The target is thioredoxin-dependent peroxiredoxin.

Target sequence: MLTIGSPAPAFTAESTQGTIHLQDYLGRQNVVLIFYPGDDTPVCTKQLCAIQDQYSELEKLDTVVFGVNPADLGKHQAFSAKFGYRFPLIVDADEQIRTAYGVGKILGLFFQQRIVYIIGKDGTIIYAKKGNPPVSELMGAIRQHM

Starting minibinder: SREQERIFLRFLRSARPQDARDLIRYLREGDVRGAIRVHRKYAREHGMDPPPGDDDLRYVVDNLRPVLRRILERARQ

Structure prediction before any mutation:
């Protein structure tokens, strides 16, 4: 995993909301990156729906959320449409984003680990945690860095 | 898919022989809880901290079953 205070690796990627260039957000918005094993599973749905439920509060903190895994655009679009997610799901088809962010695979098998990062407006990692932390914890970390 | 088979066979070779046999049996029987127990034991033995959550392990297990079927079918040929 990347350490707090490290510069966030740059990326450009396709998503459910078009092409994302991470550098476009720096200086303007915080970015929550949610690396998750796969679309339309119970834990991934619970995690992303919790983000969705609090999305207006995250927007008030100048914060956007990107979900990240290697599923193709069609799978991401179906998952997003099913639950009405207001934030993009990134297609990391070549797995370069997860590799740059030090995200391994569950037991070395097929699927990437569940890891949450927060990138501050200054482009540094301000939060890094394995699993599914509460959204209130994410918002607390953001407030401490504003 | 052949990549998934290679990855799973590598995993089986890295586990204790009895645990690998148990995992194969649990997957063939559809015993998801047994398969999760083998994976949790593997995580502890390999110093994974914190270990993967049970719901993420279930996702892995559910996707291992078709991979195992393909391996077994290939071995019959």
């Amino acid at each position: 995993m990347l350490t707090i205070g490290s510069p966030a690796p740059a990326f450009t990627a396709e998503s459910t909301q078009g092409t994302i260039h991470l550098q476009d957000y720096l200086g303007r918005q915080n970015v929550v990156l949610i690396f998750y094993p796969g679309d339309d599973t119970p834990v991934c749905t619970k995690q992303l729906c919790a983000i969705q439920d609090q999305y207006s509060e995250l927007e008030k903190l100048d914060t956007v959320v990107f979900g990240v895994n290697p599923a193709d655009l069609g799978k991401h679009q179906a998952f997003s449409a099913k639950f009405g997610y207001r934030f993009p799901l990134i297609v990391d088809a070549d797995e370069q984003i997860r590799t740059a962010y030090g995200v391994g695979k569950i037991l070395g098998l097929f699927f990437q680990q569940r890891i949450v990062y927060i990138i501050g407006k200054d482009g540094t990692i301000i939060y890094a945690k394995k699993g599914n932390p509460p959204v209130s914890e994410l918002m607390g970390a953001i407030r401490q860095h504003m | 898919s052949r990549e998934q088979e290679r990855i799973f066979l590598r995993f089986l070779r890295s586990a204790r022989p009895q645990d690998a046999r148990d995992l194969i049996r649990y997957l063939r029987e559809g015993d998801v809880r047994g398969a999760i127990r083998v994976h949790r034991k593997y995580a502890r033995e390999h110093g994974m901290d914190p270990p993967p959550g049970d719901d993420d392990l279930r996702y892995v297990v559910d996707n291992l079953r078709p991979v195992l079927r393909r391996i077994l079918e290939r071995a019959r040929q």

Nothing here is measured in a lab: the structures are computed, and each effect is judged from how a prediction rates the interface.

## Step 1: A43H

With A43H, the binder is predicted to fall far behind the starting design. Binder Ala43 sits in helix 3 and only grazes the target's Leu107. With histidine there, the binder no longer settles into a reliable placement. A plausible reading is that a larger, more polar ring fits poorly beside that leucine.

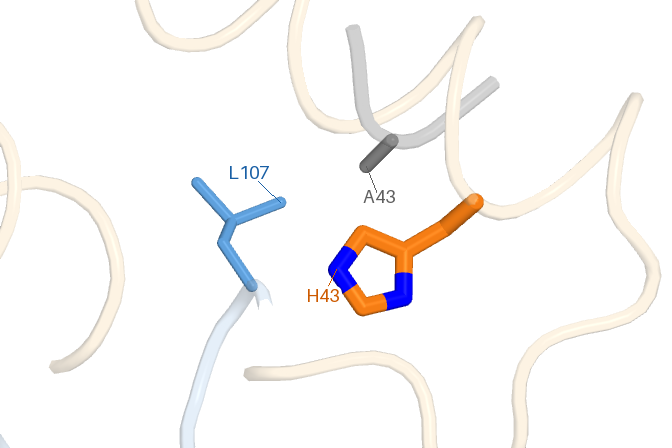
A43H beside target Leu107, with the old side chain in gray, the new one in orange and the target in blue. These views use one predicted model apiece and draw its polar contacts as dashes; the discussion ignores those that don't recur across predictions.

## Step 2: A43F

The A43F variant is expected to bind much worse than the starting design, which remains the current lead. Phenylalanine should suit target Leu107 chemically, yet again no trustworthy complex emerges. Since a polar ring and a hydrophobic ring both fail, the likely problem is size: there may be little room around the binder's alanine.

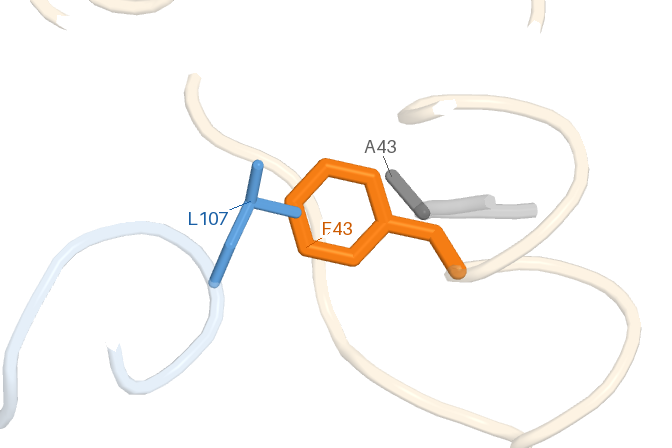
A43F on the binder, shown with target Leu107.

## Step 3: D56S

For D56S, predicted binding is far lower than for the current lead. Binder Asp56, in helix 4, rests against target Ile106 and forms a salt bridge with target Arg114. Serine is shorter and neutral, so it cannot supply that charge pairing, and the variant has no dependable docked position. Losing the salt bridge is the most natural explanation.

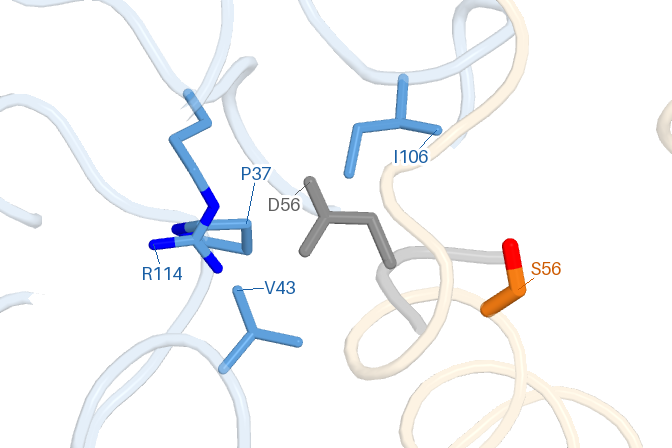
D56S overlaid on the earlier design's pose, with target Pro37, Val43, Ile106 and Arg114.

## Step 4: D56Q and Y59Q

With D56Q and Y59Q together, the binder is predicted to underperform the current lead by a wide margin. The first substitution removes the charge facing target Arg114. The second removes a helix 4 ring that lies against target Pro37, Gly38, Thr41 and Phe111. The resulting complex is too uncertain to show new contacts, and this step alone cannot divide the blame.

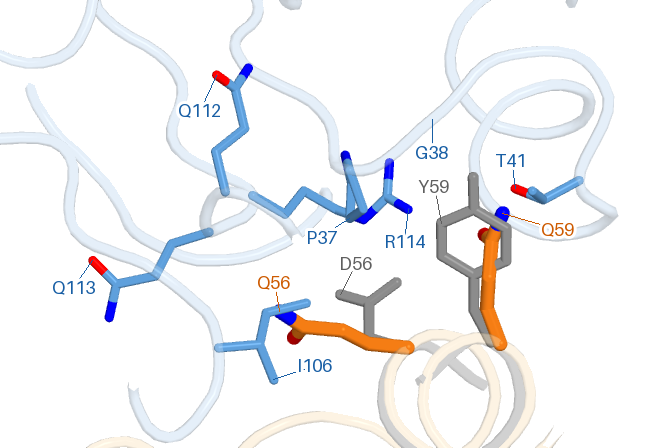
D56Q and Y59Q overlaid on the earlier design's pose, with target residues including Pro37, Thr41, Ile106 and Arg114.

## Step 5: Y59Q

The Y59Q variant is modelled as binding much worse than the current lead. Binder Asp56 is intact this time, yet the binder still cannot be placed with confidence, so replacing Tyr59 with glutamine is damaging in itself. A flexible polar amide is probably a poor cover for the largely nonpolar patch around target Pro37 and Phe111.

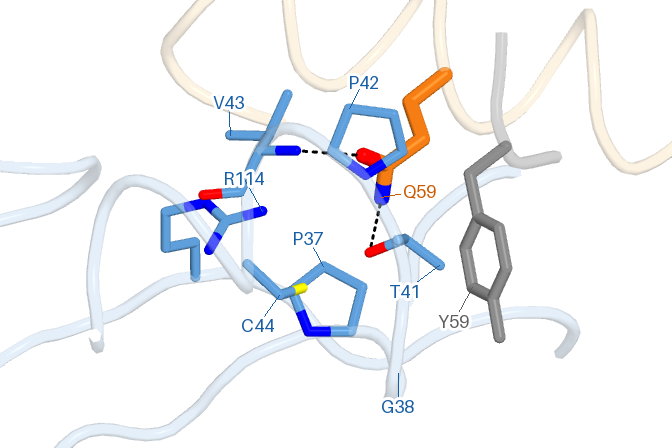
Y59Q with nearby target residues, including Pro37, Gly38, Thr41 and Arg114.

## Step 6: L57K

For L57K, computed binding drops far below that of the current lead. Binder Leu57, in helix 4, is one of several side chains gathered around target Leu107, and the lysine variant yields no credible bound arrangement. Placing a charge in this hydrophobic cluster would mean stripping water from it, which may account for the loss.

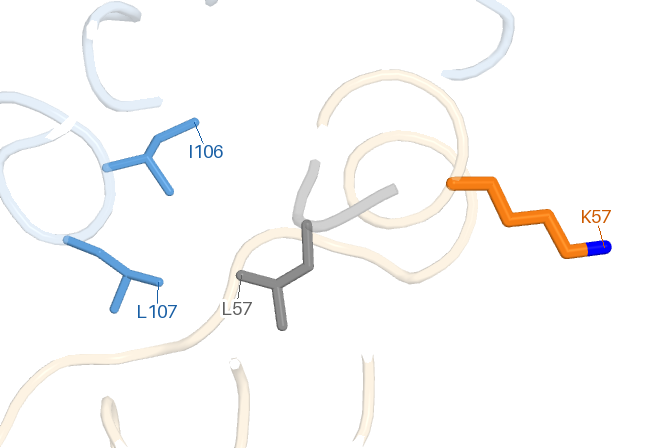
L57K overlaid on the earlier design's pose, with target Ile106 and Leu107.

## Step 7: R2E

With R2E, the binder is predicted to outperform the current lead. Position 2 lies at the start of binder helix 1, and neither arginine nor glutamate keeps a lasting contact with the target. The changes appear elsewhere: binder Arg10 now meets target Leu109, while binder Phe11 and His39 reach target Phe110. Meanwhile, binder Gln4, Pro50 and Pro52 lose touch with target Phe110, Lys130 and Ile106, respectively.

These exchanges do not clearly explain the gain. Glutamate near a helix's N-terminus often stabilizes it, so an indirect effect is possible. R2E is carried forward in the new lead.

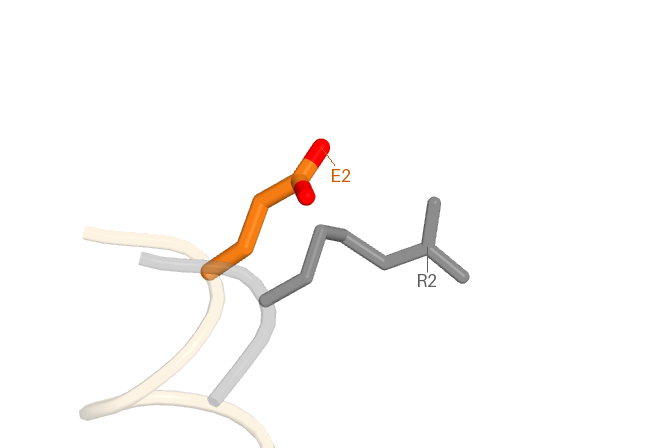
R2E on the binder, with no target residue near enough to draw.

## Step 8: F11L and A43M

The variant with F11L and A43M is expected to bind much worse than the current lead. In binder helix 1, Phe11 touches target Leu109 and Phe110, whereas leucine keeps only Leu109. Binder Met43 makes fuller contact with target Leu107 than alanine does, and binder Asp49 comes to rest against target Lys130. However, binder Arg10 loses target Leu109 and binder Val60 loses target Phe110.

Crowding at position 43 would fit the earlier steps, but the missing ring at position 11 could matter too.

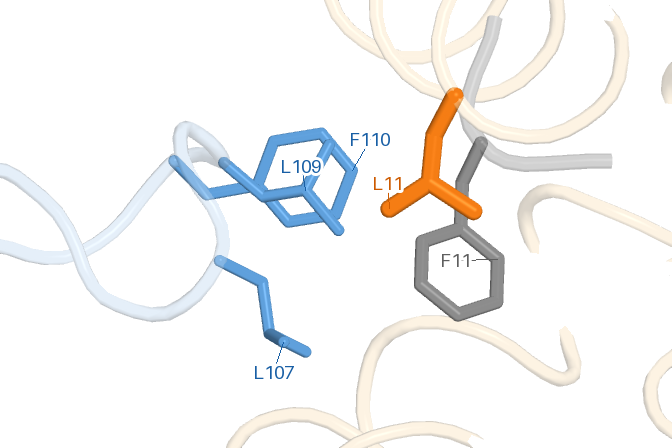
F11L with target Leu107, Leu109 and Phe110.

## Step 9: F11V and H39Y

For F11V with H39Y, predicted binding is far lower than for the current lead. Binder Val11 holds target Leu109 but gives up Phe110. In binder helix 3, Tyr39 keeps the histidine's contact with target Leu107 and trades Phe110 for Leu109. Binder Arg10 also leaves target Leu109, and binder Val60 leaves target Phe110, although binder Gln4 returns to it.

Thinner coverage of target Phe110 may contribute, but neither substitution is tested alone.

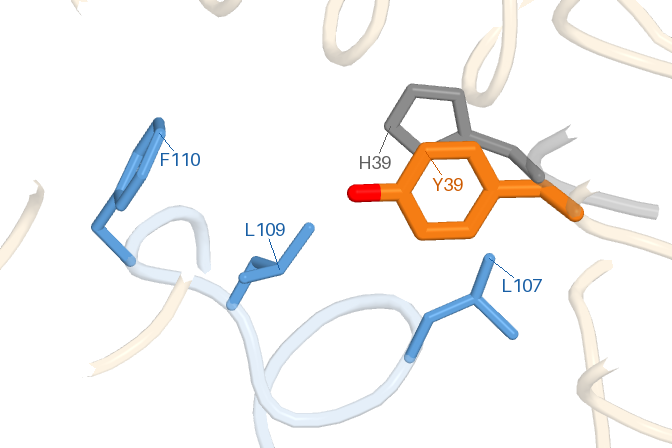
H39Y with target Leu107, Leu109 and Phe110.

## Step 10: H39L and P66R

With H39L and P66R, the binder is predicted to do better than the current lead. Binder Leu39 stays against target Leu107 and drops the histidine's contact with Phe110. Position 66, in binder helix 4, has no consistent target contact before or after. Binder Gln4, Pro50 and Pro52 recover the contacts lost in step 7. Binder Arg10 leaves target Leu109, binder Phe11 leaves target Phe110, and a backbone hydrogen bond between binder Asp49 and target Lys130 disappears.

Leucine may be a better hydrophobic partner for target Leu107, and removing a proline may steady helix 4. The two effects cannot be separated, and both substitutions join R2E in the current lead.

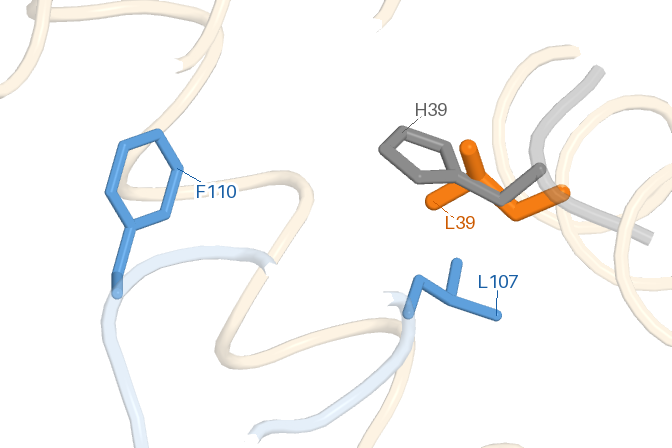
H39L with target Leu107 and Phe110.

## Step 11: P52Y

The P52Y variant is modelled as binding much worse than the current lead. Binder Pro52, in the loop before helix 4, nestles against target Ile106 and Leu107, while tyrosine merely brushes target Gly131. Among other shifts, binder Pro50 loses target Lys130 and binder Val60 exchanges target Leu109 for Phe111. Proline probably offers both a compact nonpolar surface and a loop shape that tyrosine cannot reproduce.

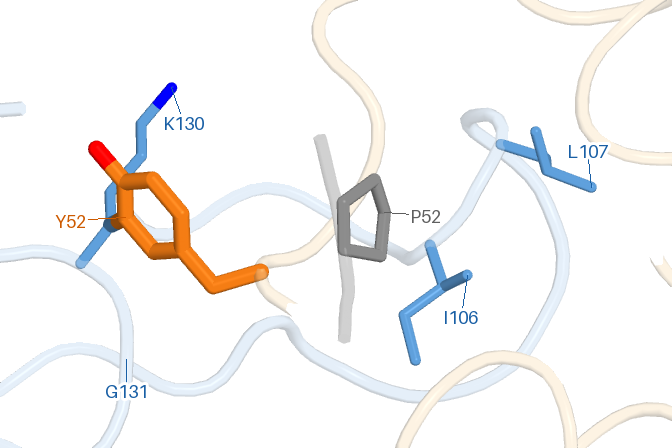
P52Y with target Ile106, Leu107, Lys130 and Gly131.

## Step 12: L64D

For L64D, expected binding is far weaker than for the current lead. Binder Leu64, in helix 4, sits against target Phe110. Aspartate only skims target Leu109 and Phe110, and neighbouring binder Val60 loses Leu109 as well. A short, charged side chain seems ill suited to this hydrophobic stretch of the target's loop.

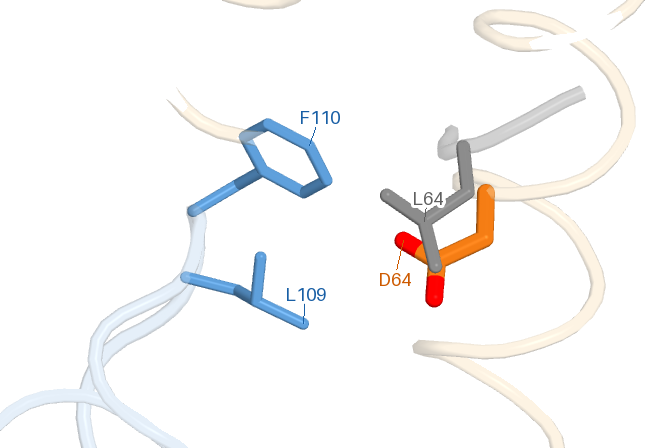
L64D with target Leu109 and Phe110.

## Step 13: I7M and L57F

With I7M and L57F, the binder is predicted to underperform the current lead. Both positions keep their partners: binder Met7, in helix 1, touches target Leu109 and Phe110, and binder Phe57 touches target Leu107. Binder Glu3 gains a salt bridge with target Lys105, and binder Arg10 and Phe11 add contacts, while binder Gln4, Pro50 and Pro52 lose those recovered in step 10.

The new shapes may shift how the binder sits, though neither substitution can be singled out. An extra salt bridge does not guarantee a better design.

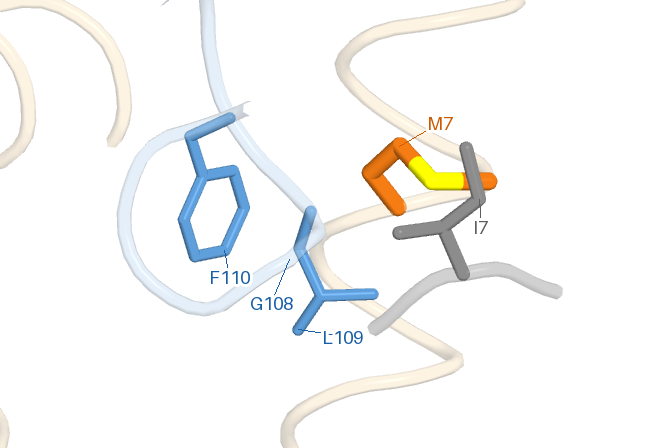
I7M with target Gly108, Leu109 and Phe110.

## Step 14: P50T

The P50T variant is expected to bind much worse than the current lead. Binder Pro50 leans on target Lys130, whereas threonine finds no regular partner. Further away, binder Gln4 and Asn63 lose target Phe110 and binder Val60 loses target Leu109, despite added packing by binder Phe11 and Asp56. Such scattered changes suggest that this proline's rigidity helps the loop position the rest of the interface.

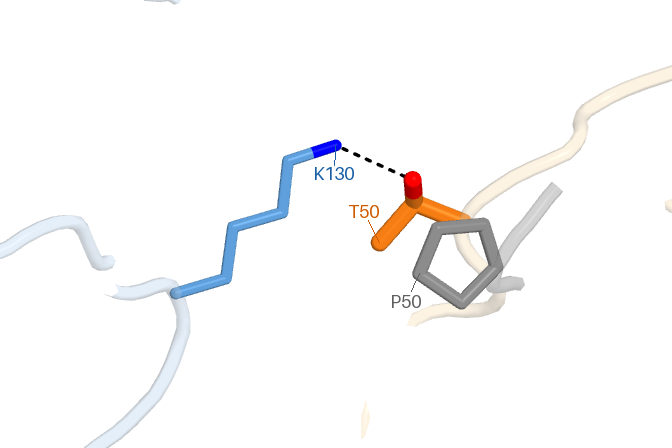
P50T with target Lys130, the old binder overlaid on the new pose.

## Step 15: M48S

For M48S, computed binding is far lower than for the current lead. Binder Met48 reaches from the same loop to target Leu107, and serine makes no sustained contact. Binder Pro52 and Leu57 also let go of that leucine, and binder Val60 loses target Leu109. The long nonpolar methionine appears to help hold the whole cluster around target Leu107 together.

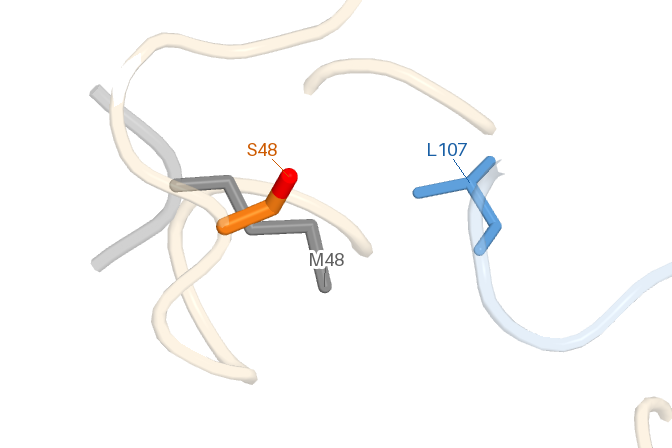
M48S with target Leu107.

## Step 16: Y59L

With Y59L, the binder is predicted to perform about like the current lead. Binder Leu59 retains target Pro37, Thr41 and Phe111, giving up only Gly38. Set beside Y59Q, this suggests that the site needs hydrophobic bulk, while the aromatic ring and hydroxyl are dispensable. With no clear gain, the current lead keeps Tyr59.

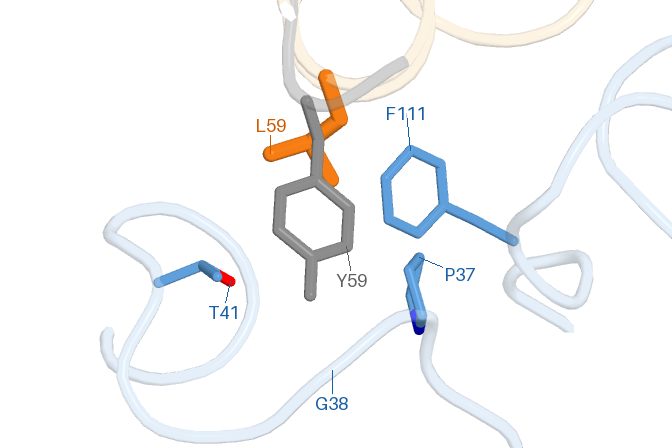
Y59L with target Pro37, Gly38, Thr41 and Phe111.

## Step 17: L64F

The L64F variant is modelled as binding much worse than the current lead. Where binder Leu64 fits against target Phe110, phenylalanine leaves the complex without a convincing arrangement. Taken with L64D, this implies that the position needs a suitable shape as well as hydrophobicity, and that a rigid ring may be too bulky.

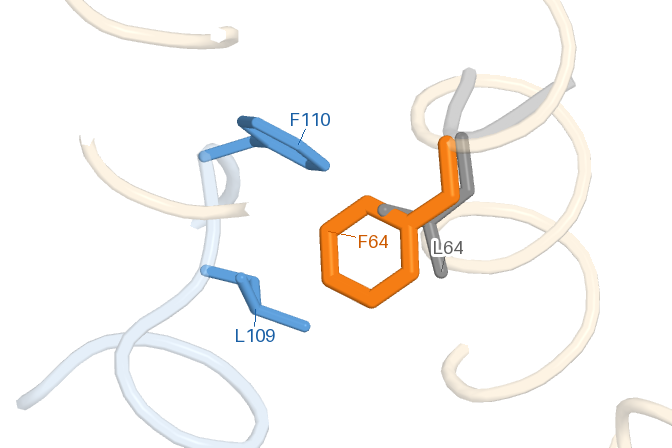
L64F overlaid on the earlier design's pose, with target Leu109 and Phe110.

## The final design and what the target wants

The best design comes from step 10 and carries R2E, H39L and P66R. Its interface is confidently modelled, and its predicted binding is far better than that of the starting design.

Final sequence: SEEQERIFLRFLRSARPQDARDLIRYLREGDVRGAIRVLRKYAREHGMDPPPGDDDLRYVVDNLRRVLRRILERARQ

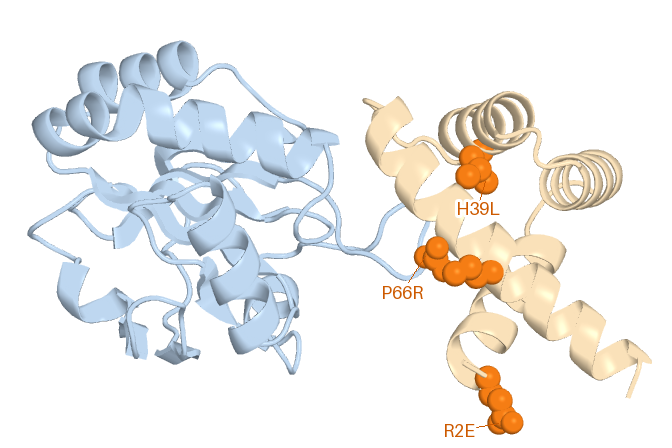
The whole final complex, with the target in pale blue, the binder in pale orange and side chains that differ from the start as orange spheres.

The predictions favor a binder that wraps the target's loop from Ile106 to Phe111 in closely fitting, mostly nonpolar side chains. Binder Leu39, Met48, Pro52 and Leu57 surround target Leu107. Binder Ile7, Phe11, Val60, Leu64 and Val67 cover target Leu109 and Phe110 between them, helped by binder Gln4 and Asn63.

Around that core, they favor aspartate at binder position 56 to pair with target Arg114, and tyrosine or leucine at 59 to cover target Pro37, Thr41 and Phe111. They also favor a small residue at binder position 43 and prolines at 50 and 52. Away from the interface, binder Glu2 is preferred, while Arg66 and the interface residue Leu39 are supported only as a pair.

On the binder, the predictions argue against polar or charged replacements at 48, 57, 59 and 64, neutralizing Asp56, replacing the loop prolines, and putting rings at 43 or 64. Shrinking Phe11 also looks risky, although it is only tested alongside other substitutions.